A lone tryptophan marks one edge of this binding site on a CheW-like domain-containing protein from Gammaproteobacteria. The binder is a 65-residue minibinder that lays its first helix across the site. All structures and binding effects described here are computed, not measured.

Target sequence: MDEALPDQVYGALVALNGETWLLPNAAIADVLAFDNVELNTGSPDWLFGFVDWRDRRLPLVAAEGLLGLPIPERMPRARLLVINTVTDQVQAGQYVLVAQGYPQLVTVNERAVQQDWTDGLPERANTAARVRIGTNTALIPDLDRIEGKIASALVRVEASTLDPVELPALLS

Starting binder sequence: MKELSPKEIFRILKGQEILVEVLSLAREIFERTPSKEEFLEEVKTYPYYKLYEPFVESLWERFSR

This is the structural model for those sequences.
Amino acid sequence: MDEALPDQVYGALVALNGETWLLPNAAIADVLAFDNVELNTGSPDWLFGFVDWRDRRLPLVAAEGLLGLPIPERMPRARLLVINTVTDQVQAGQYVLVAQGYPQLVTVNERAVQQDWTDGLPERANTAARVRIGTNTALIPDLDRIEGKIASALVRVEASTLDPVELPALLS
Amino acid sequence: MKELSPKEIFRILKGQEILVEVLSLAREIFERTPSKEEFLEEVKTYPYYKLYEPFVESLWERFSR
């Protein structure tokens, strides 16, 4: 017999360009105005730059590039979300996500969520599931893989500051 | 993508929630403790320690890199 009370997660729906992420709300440490960004002039294009937050320099990520979506050129309603990691791959333990609006809270339990079976929906890279919660549809990201991609990109940036041969990636 | 039951989907999200909570707390403790011994003493007072003991004990070295 299962002695545990039913569990739930307070989730956050985070709008992107053409998709929505579903995250545990606990992953969102802060919501900021889109401001004070130090831009990355190199690759990859989804690593926009860095944001100073509470004496930490955090990588700024456009998740669209990790999902195979176009990275938006205009973002009039953008917010920056400080995201706590689920792995130790990113040294800072946090990164900043560019979201296309303020996150929407939803309550998730075993009966409230199901796989989205809609035919013809594209398969998205770095995604654990495509889901439906009430009238909302979303992707649950594969956060382990996403954090690995971020960490790999950060190693290249750090290496280029120590190796002149890699400096052109930052200047291009 | 894999075909997943509602229970499997919920467990992915719940697992992410738990990992966020464990890692963010452990990192906070790491930042304010001067030694591995003090780090381990404090992490042992938290509810997830027994379930994740080997992982949590490895975090001192991982965070120190």

## Candidate 1: L13F+S24F

Binder L13, in the first helix, sits against the target's V9, L22, L23, P24 and V108, while S24 has no steady partner. Is L13F+S24F predicted to outperform the starting design at binding?

No, they perform alike, and the start is kept. F13 holds the same contacts and adds target G11 and I140; F24 only grazes target N84. The hydrophobic patch seems to accept a phenyl ring without rewarding it.

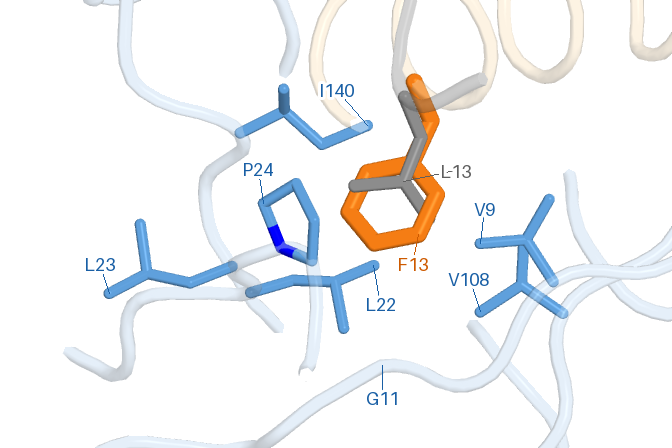
L13F, with the old side chain gray, the new one orange and target residues, including V9, P24 and I140, blue. In every panel, a dashed line is a polar contact in that particular model; a bond that most other predictions lack is treated as absent in the text.

## Candidate 2: Q16F+E17L

Binder Q16 touches target P24 and L143 and hydrogen-bonds to the P141 backbone; binder E17 lies against target V9 and P24. Is Q16F+E17L likely to gain or lose affinity?

It is predicted to lose a great deal. The binder shifts, placing F16 against target I140 and L143, and L17 against target V9, L22, P24 and V108. Losing glutamine's hydrogen bond may contribute, though neither change is isolated.

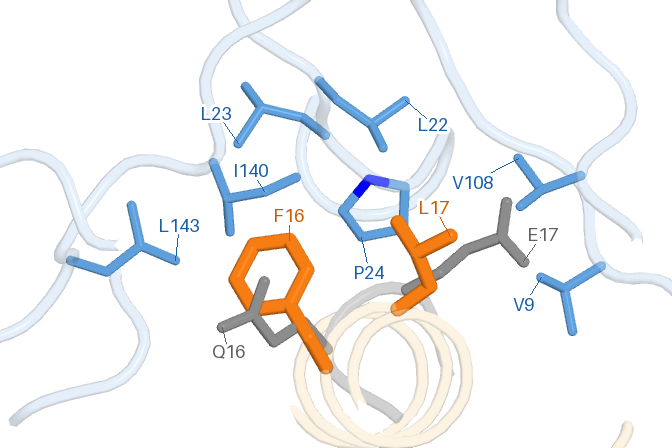
Q16F+E17L near target V9, P24, I140 and L143, with the old binder laid onto the new pose.

## Candidate 3: I9P

Binder I9, early in the first helix, rests on target V113, Q114, Q115 and V131. Does I9P show enhanced predicted affinity over the best design so far?

No, it is greatly diminished, and no reliable bound arrangement emerges. Proline lacks the backbone NH used in helical hydrogen bonding, so it may disturb the helix as well as remove isoleucine's packing.

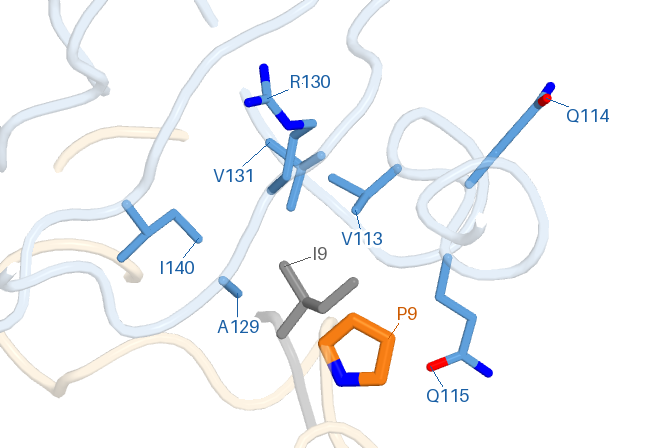
I9P beside target V113, Q114, Q115 and V131.

## Candidate 4: L13P+S24R

Binder L13 occupies the patch around target V9 and V108, whereas S24 makes no lasting contact. Is L13P+S24R expected to bind better than the best design so far?

No, it underperforms badly, and its position on the target is uncertain. A mid-helix proline at a closely packed position is the likelier cause, although S24R cannot be excluded.

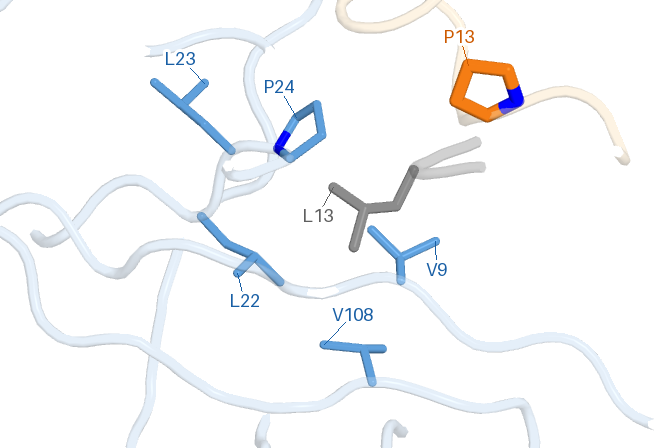
L13P laid onto the earlier design's pose, near target V9, L22, P24 and V108.

## Candidate 5: L23R

Further along the first helix, binder L23 leans on V86 and T87 in a target loop. Is L23R likely to gain or lose affinity?

It is predicted to lose affinity. R23 keeps both partners, reaches target D88 and hydrogen-bonds to the T87 backbone, but binder contacts with target Q114 and G93 disappear. A nonpolar side chain probably suits the surface of V86 better than a charged one.

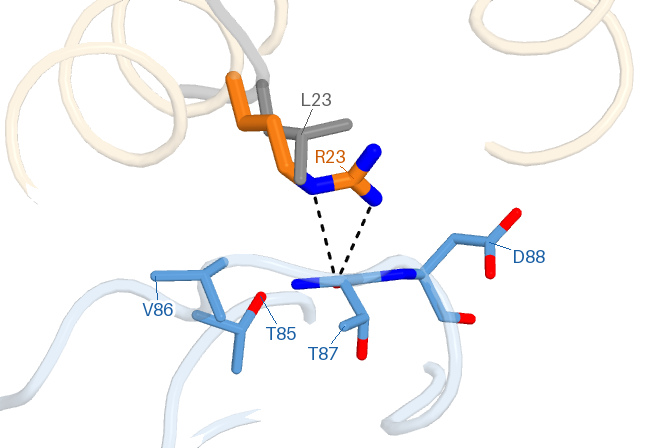
L23R beside target V86, T87 and D88.

## Candidate 6: L13W+R27H

Binder L13 lies in the hydrophobic patch, and R27 touches target G93 while hydrogen-bonding to the Q91 backbone. Does L13W+R27H show enhanced modelled affinity?

No, it is sharply diminished. W13 exchanges target V9 for G11, H27 touches only target A92, and binder F10 loses target D7 and Q8. Tryptophan may be too bulky here, but the missing R27 hydrogen bond could also matter.

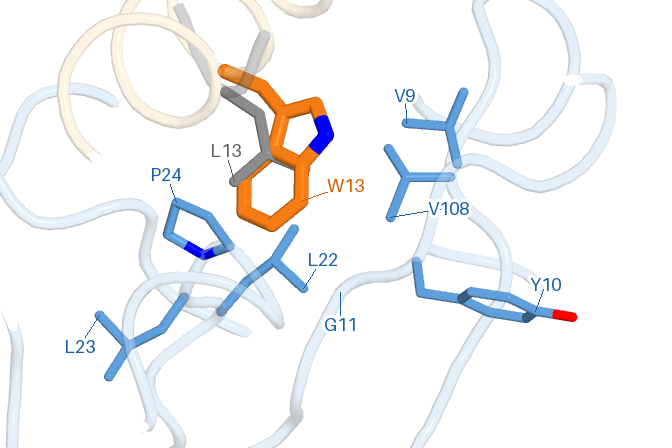
L13W among target V9, G11, L22, P24 and V108.

## Candidate 7: E3K+F10L

Binder E3, in the opening loop, touches the target's tryptophan, W117. Binder F10 spans target D7 to V9 and V108 to E110. Is E3K+F10L predicted to outperform the best design so far?

No, they perform alike. K3 still meets W117, and L10 retains all the ring's partners except E110. Leucine seems to supply enough nonpolar surface here.

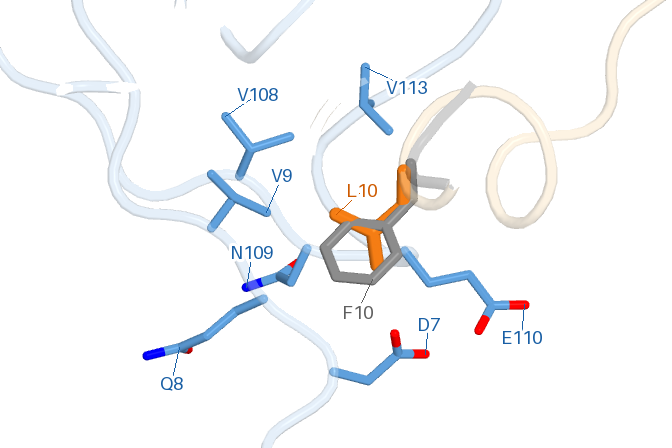
F10L near target D7, Q8, V9, V108 and N109.

## Candidate 8: I9Q+R62H

Binder I9 nestles by target V113 and V131, while R62, in the third helix, forms a salt bridge with target D88. Is I9Q+R62H likely to gain or lose affinity?

A loss is predicted. Q9 touches target V113, A129 and V131 and hydrogen-bonds to the R130 backbone; H62 bonds to the D88 backbone and touches target Q91. These bonds may not repay the loss of a hydrophobic side chain and a charge pair, though the two effects cannot be separated.

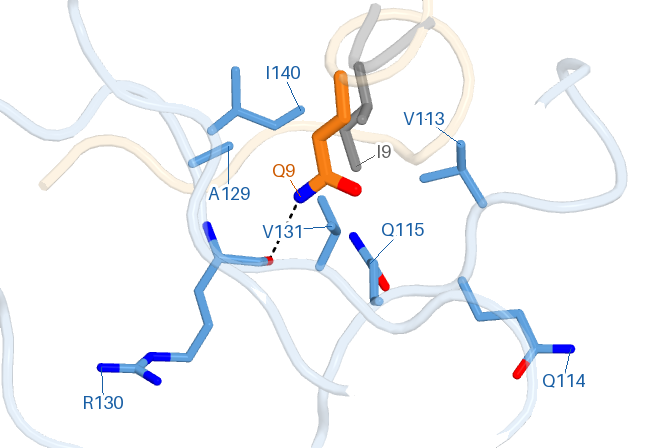
I9Q beside target V113, A129, R130 and V131.

## Candidate 9: M1E

Binder M1 touches target T127, A129 and R130, and its backbone hydrogen-bonds to target E123. Does M1E show enhanced computed affinity?

No, it is comparable. E1 gives up those contacts and sits near the like charge of E123. The lack of a clear penalty suggests that this terminal side chain contributes little.

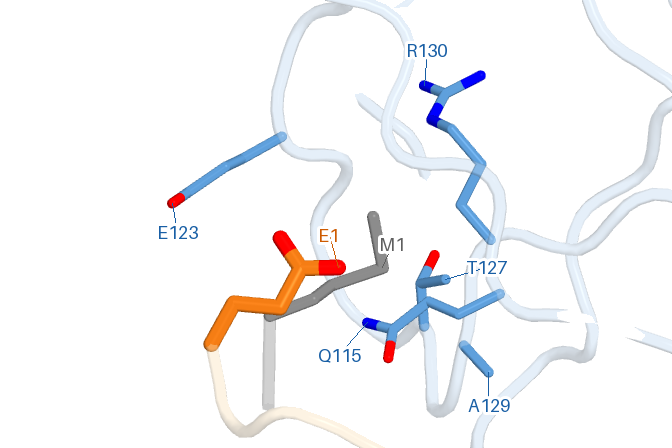
M1E near target E123, T127, A129 and R130.

## Candidate 10: K2F+E17D

Binder K2 hydrogen-bonds through its backbone to target Q115, and E17 rests on target V9 and P24. Is K2F+E17D expected to outperform the best design so far?

No, they perform alike. F2 keeps the bond, which needs no particular side chain, and the shorter D17 still reaches both partners. That continuity probably explains the result.

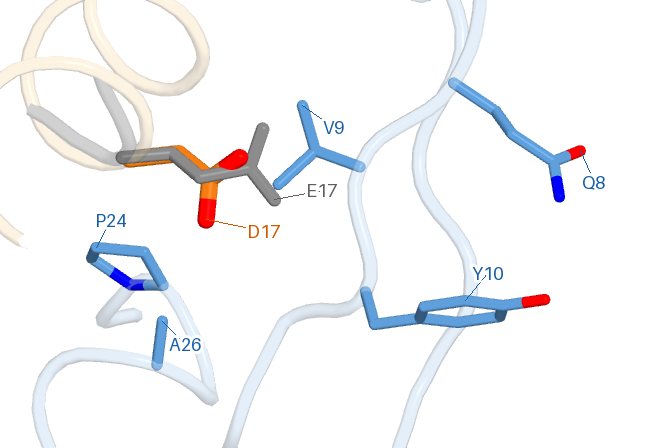
E17D beside target V9, P24 and A26.

## Candidate 11: E21D

Binder E21, in the first helix, only brushes target A26. Is E21D likely to gain or lose affinity?

Likely neither; predicted affinity holds. D21 has the same charge and the same glancing contact, so the interface probably changes little. The starting design remains the best so far.

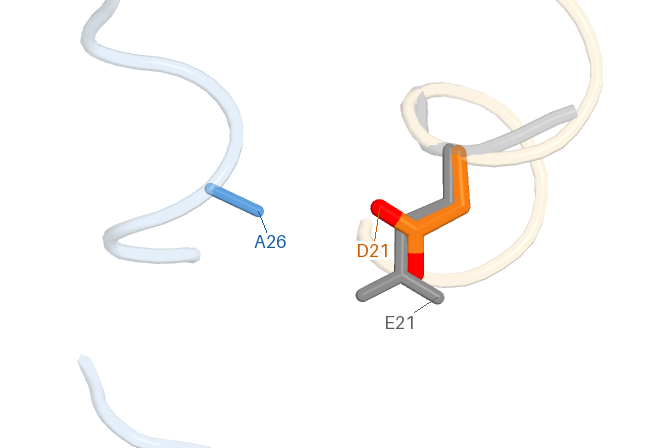
E21D next to target A26.

## Candidate 12: K14R+V20A

In the first helix, binder K14 touches target V9, and V20 meets target A26, A27 and N84. Does K14R+V20A show enhanced predicted affinity?

Yes, it is enhanced, and both changes are carried forward. R14 adds target L5 and P6, hydrogen-bonding to the latter's backbone. A20 keeps A26 and A27, while binder E17 gains hydrogen bonds to the backbone of target N25 and A26. The smaller alanine may let the helix settle closer, but neither change can be credited alone.

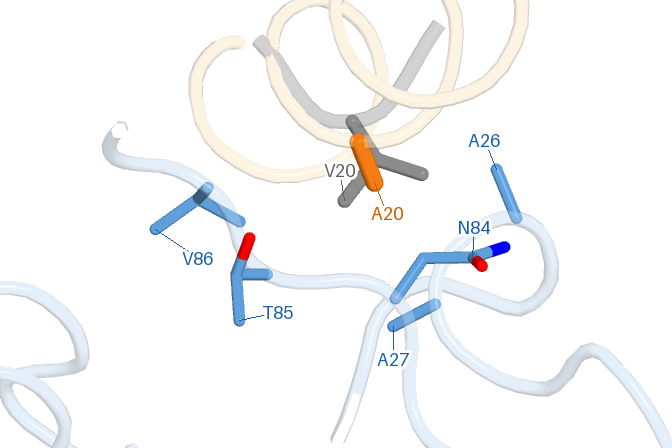
V20A near target A26, A27 and N84.

## Candidate 13: Q16V+R62N

Binder Q16 hydrogen-bonds to the backbone of target P141, and R62 pairs with target D88. Is Q16V+R62N predicted to outperform the best design so far?

No, it underperforms by a wide margin. V16 touches target P24 and L143 but cannot make glutamine's bond, and N62 replaces the salt bridge with a bond to the D88 backbone. Binder L13 also loses target L23 and P24. Either original polar interaction may help hold the binder in place.

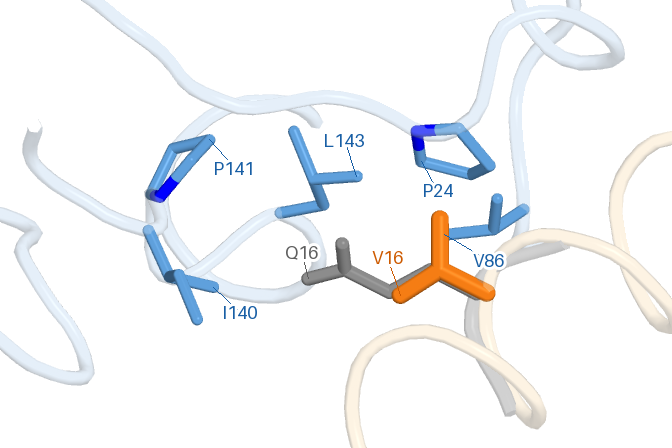
Q16V beside target P24, P141 and L143.

## Candidate 14: K50R

K50 lies in a binder loop with no steady target partner. Is K50R likely to gain or lose affinity?

Likely neither; modelled affinity holds, and the change is not kept. R50 finds no lasting partner either, so exchanging one positive side chain for another presumably matters little.

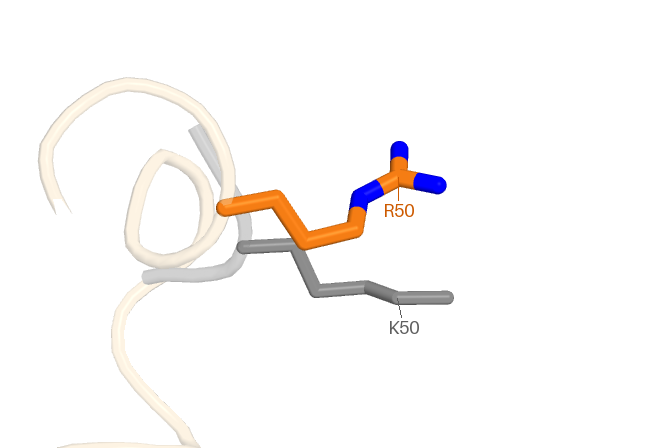
K50R, with no target residue close enough to be drawn.

## Candidate 15: R14L

Binder R14 touches target L5, P6 and V9 and hydrogen-bonds to that proline's backbone. Does R14L show enhanced predicted affinity over the best design so far?

Yes, it is enhanced, and L14 is carried forward with A20. Leucine keeps target P6 and V9 but gives up L5 and the hydrogen bond; binder E17 also loses its bond to target N25. The contacts alone do not explain the gain. Perhaps leucine covers this nonpolar surface without the cost of stripping water from a charge.

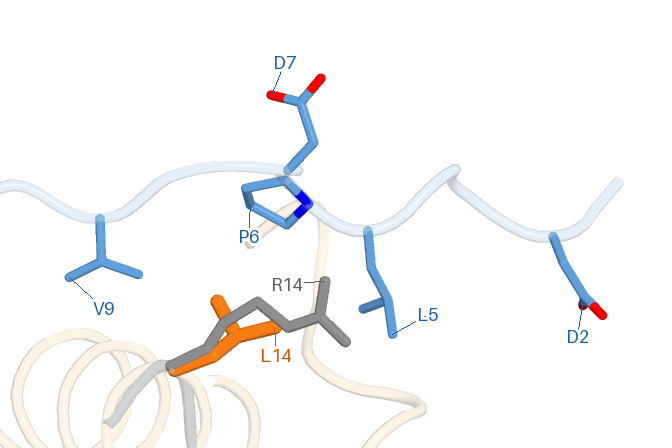
R14L near target L5, P6 and V9.

## Candidate 16: G15R+S58R

Neither G15, in the binder's first helix, nor S58, in its third, steadily touches the target. Is G15R+S58R expected to outperform the best design so far?

No, it underperforms, even though R15 forms a salt bridge with target D144 and R58 with target D88. Binder R27 leaves target G93 and approaches the like-charged target R56, which might offset the new pairs. Exposed salt bridges often contribute little.

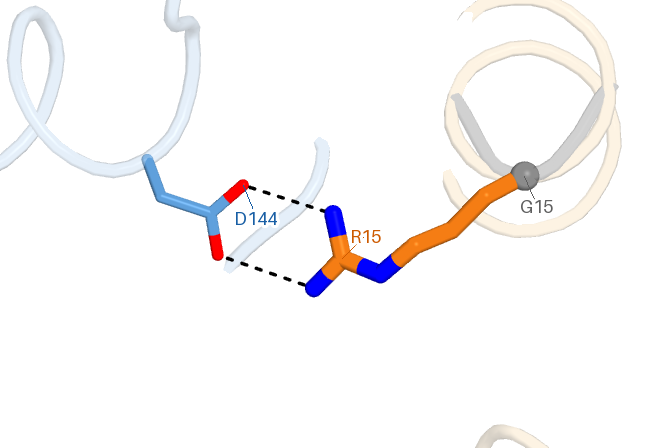
G15R beside target D144.

## Candidate 17: I9P+L23N

Binder I9 rests on target V113 to Q115 and V131, and binder L23 on target V86 and T87. Is I9P+L23N likely to gain or lose affinity?

It is predicted to lose affinity. P9 retains all but Q114, while N23 touches target N84 and hydrogen-bonds to T85 and G93. The binder's opening loop loses its hold on target Q115 and W117. Proline may displace that loop, but lost leucine packing could also contribute.

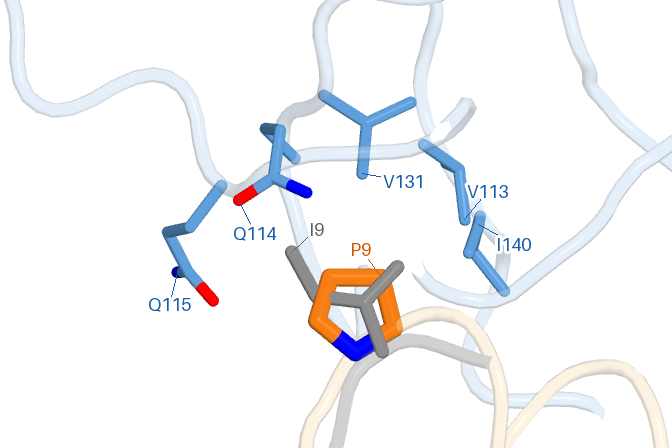
I9P near target V113, Q115 and V131.

## Candidate 18: G15R

Binder G15 has no steady target contact, and this time S58 is left alone. Does G15R show enhanced computed affinity?

No, it is diminished. R15 again pairs with target D144, and no contacts are lost, so the contacts leave the decline unexplained. G15R is evidently unfavorable even without S58R.

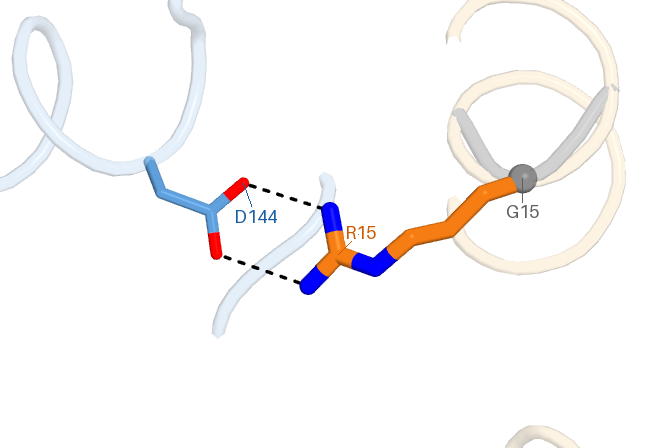
The single change G15R next to target D144.

## Candidate 19: L23N

Binder L23 covers target V86 and T87, and here I9 stays in place. Is L23N predicted to outperform the best design so far?

No, it underperforms. N23 turns to target N84 and hydrogen-bonds to T85 and the G93 backbone, while binder R62 loses its salt bridge with target D88. As with arginine here, new polar bonds seem a poor exchange for leucine's nonpolar contact.

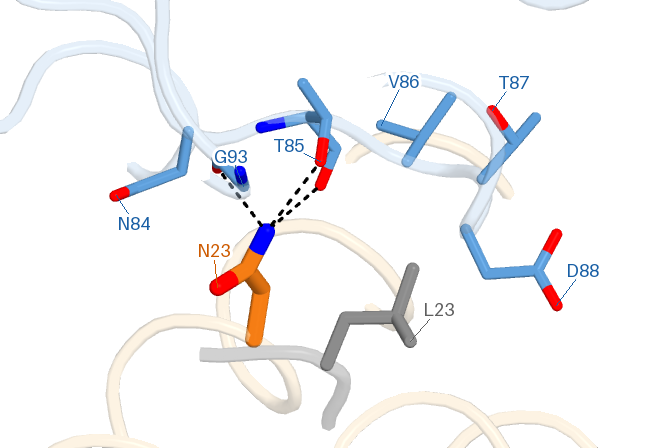
L23N among target N84, T85, V86, T87 and G93.

## What this target wants

The best design overall carries K14L+V20A and is predicted to bind better than the start.

Final binder sequence: MKELSPKEIFRILLGQEILAEVLSLAREIFERTPSKEEFLEEVKTYPYYKLYEPFVESLWERFSR

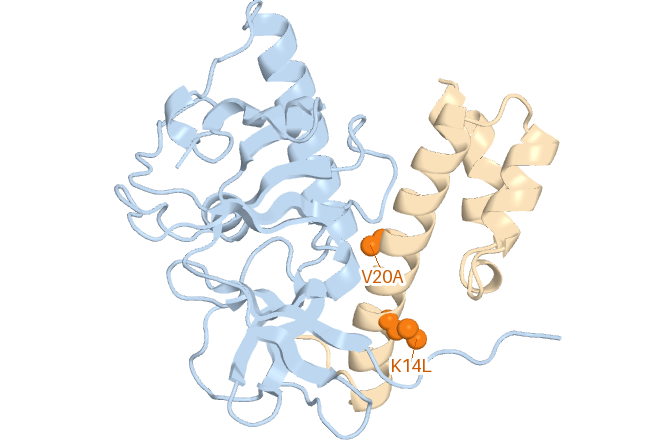
The whole final complex, with the target pale blue, the binder pale orange and the side chains that differ from the start as orange spheres.

The predictions favor a first helix with a hydrophobic face: binder I9 against target V113 and V131, F10 and L13 around target V9 and V108, L14 on target P6 and V9, and binder L23 on target V86 and T87. Single changes support leucine over arginine at 14, and over arginine or asparagine at 23. Paired changes suggest that alanine suits position 20, and that leucine at 10, phenylalanine at 13 and aspartate at 17 are tolerated.

They also favor keeping binder Q16 bonded to the target's P141 backbone and binder R62 paired with target D88, although neither is changed alone. The opening loop holds target Q115 through its backbone and appears to accept varied side chains.

The changes to avoid, on these predictions, are proline in the first helix, arginine at 15, polar replacements at 23 and probably 9, and possibly tryptophan at 13. An added hydrogen bond or salt bridge does not by itself promise better predicted binding, especially when it replaces well-fitted nonpolar packing.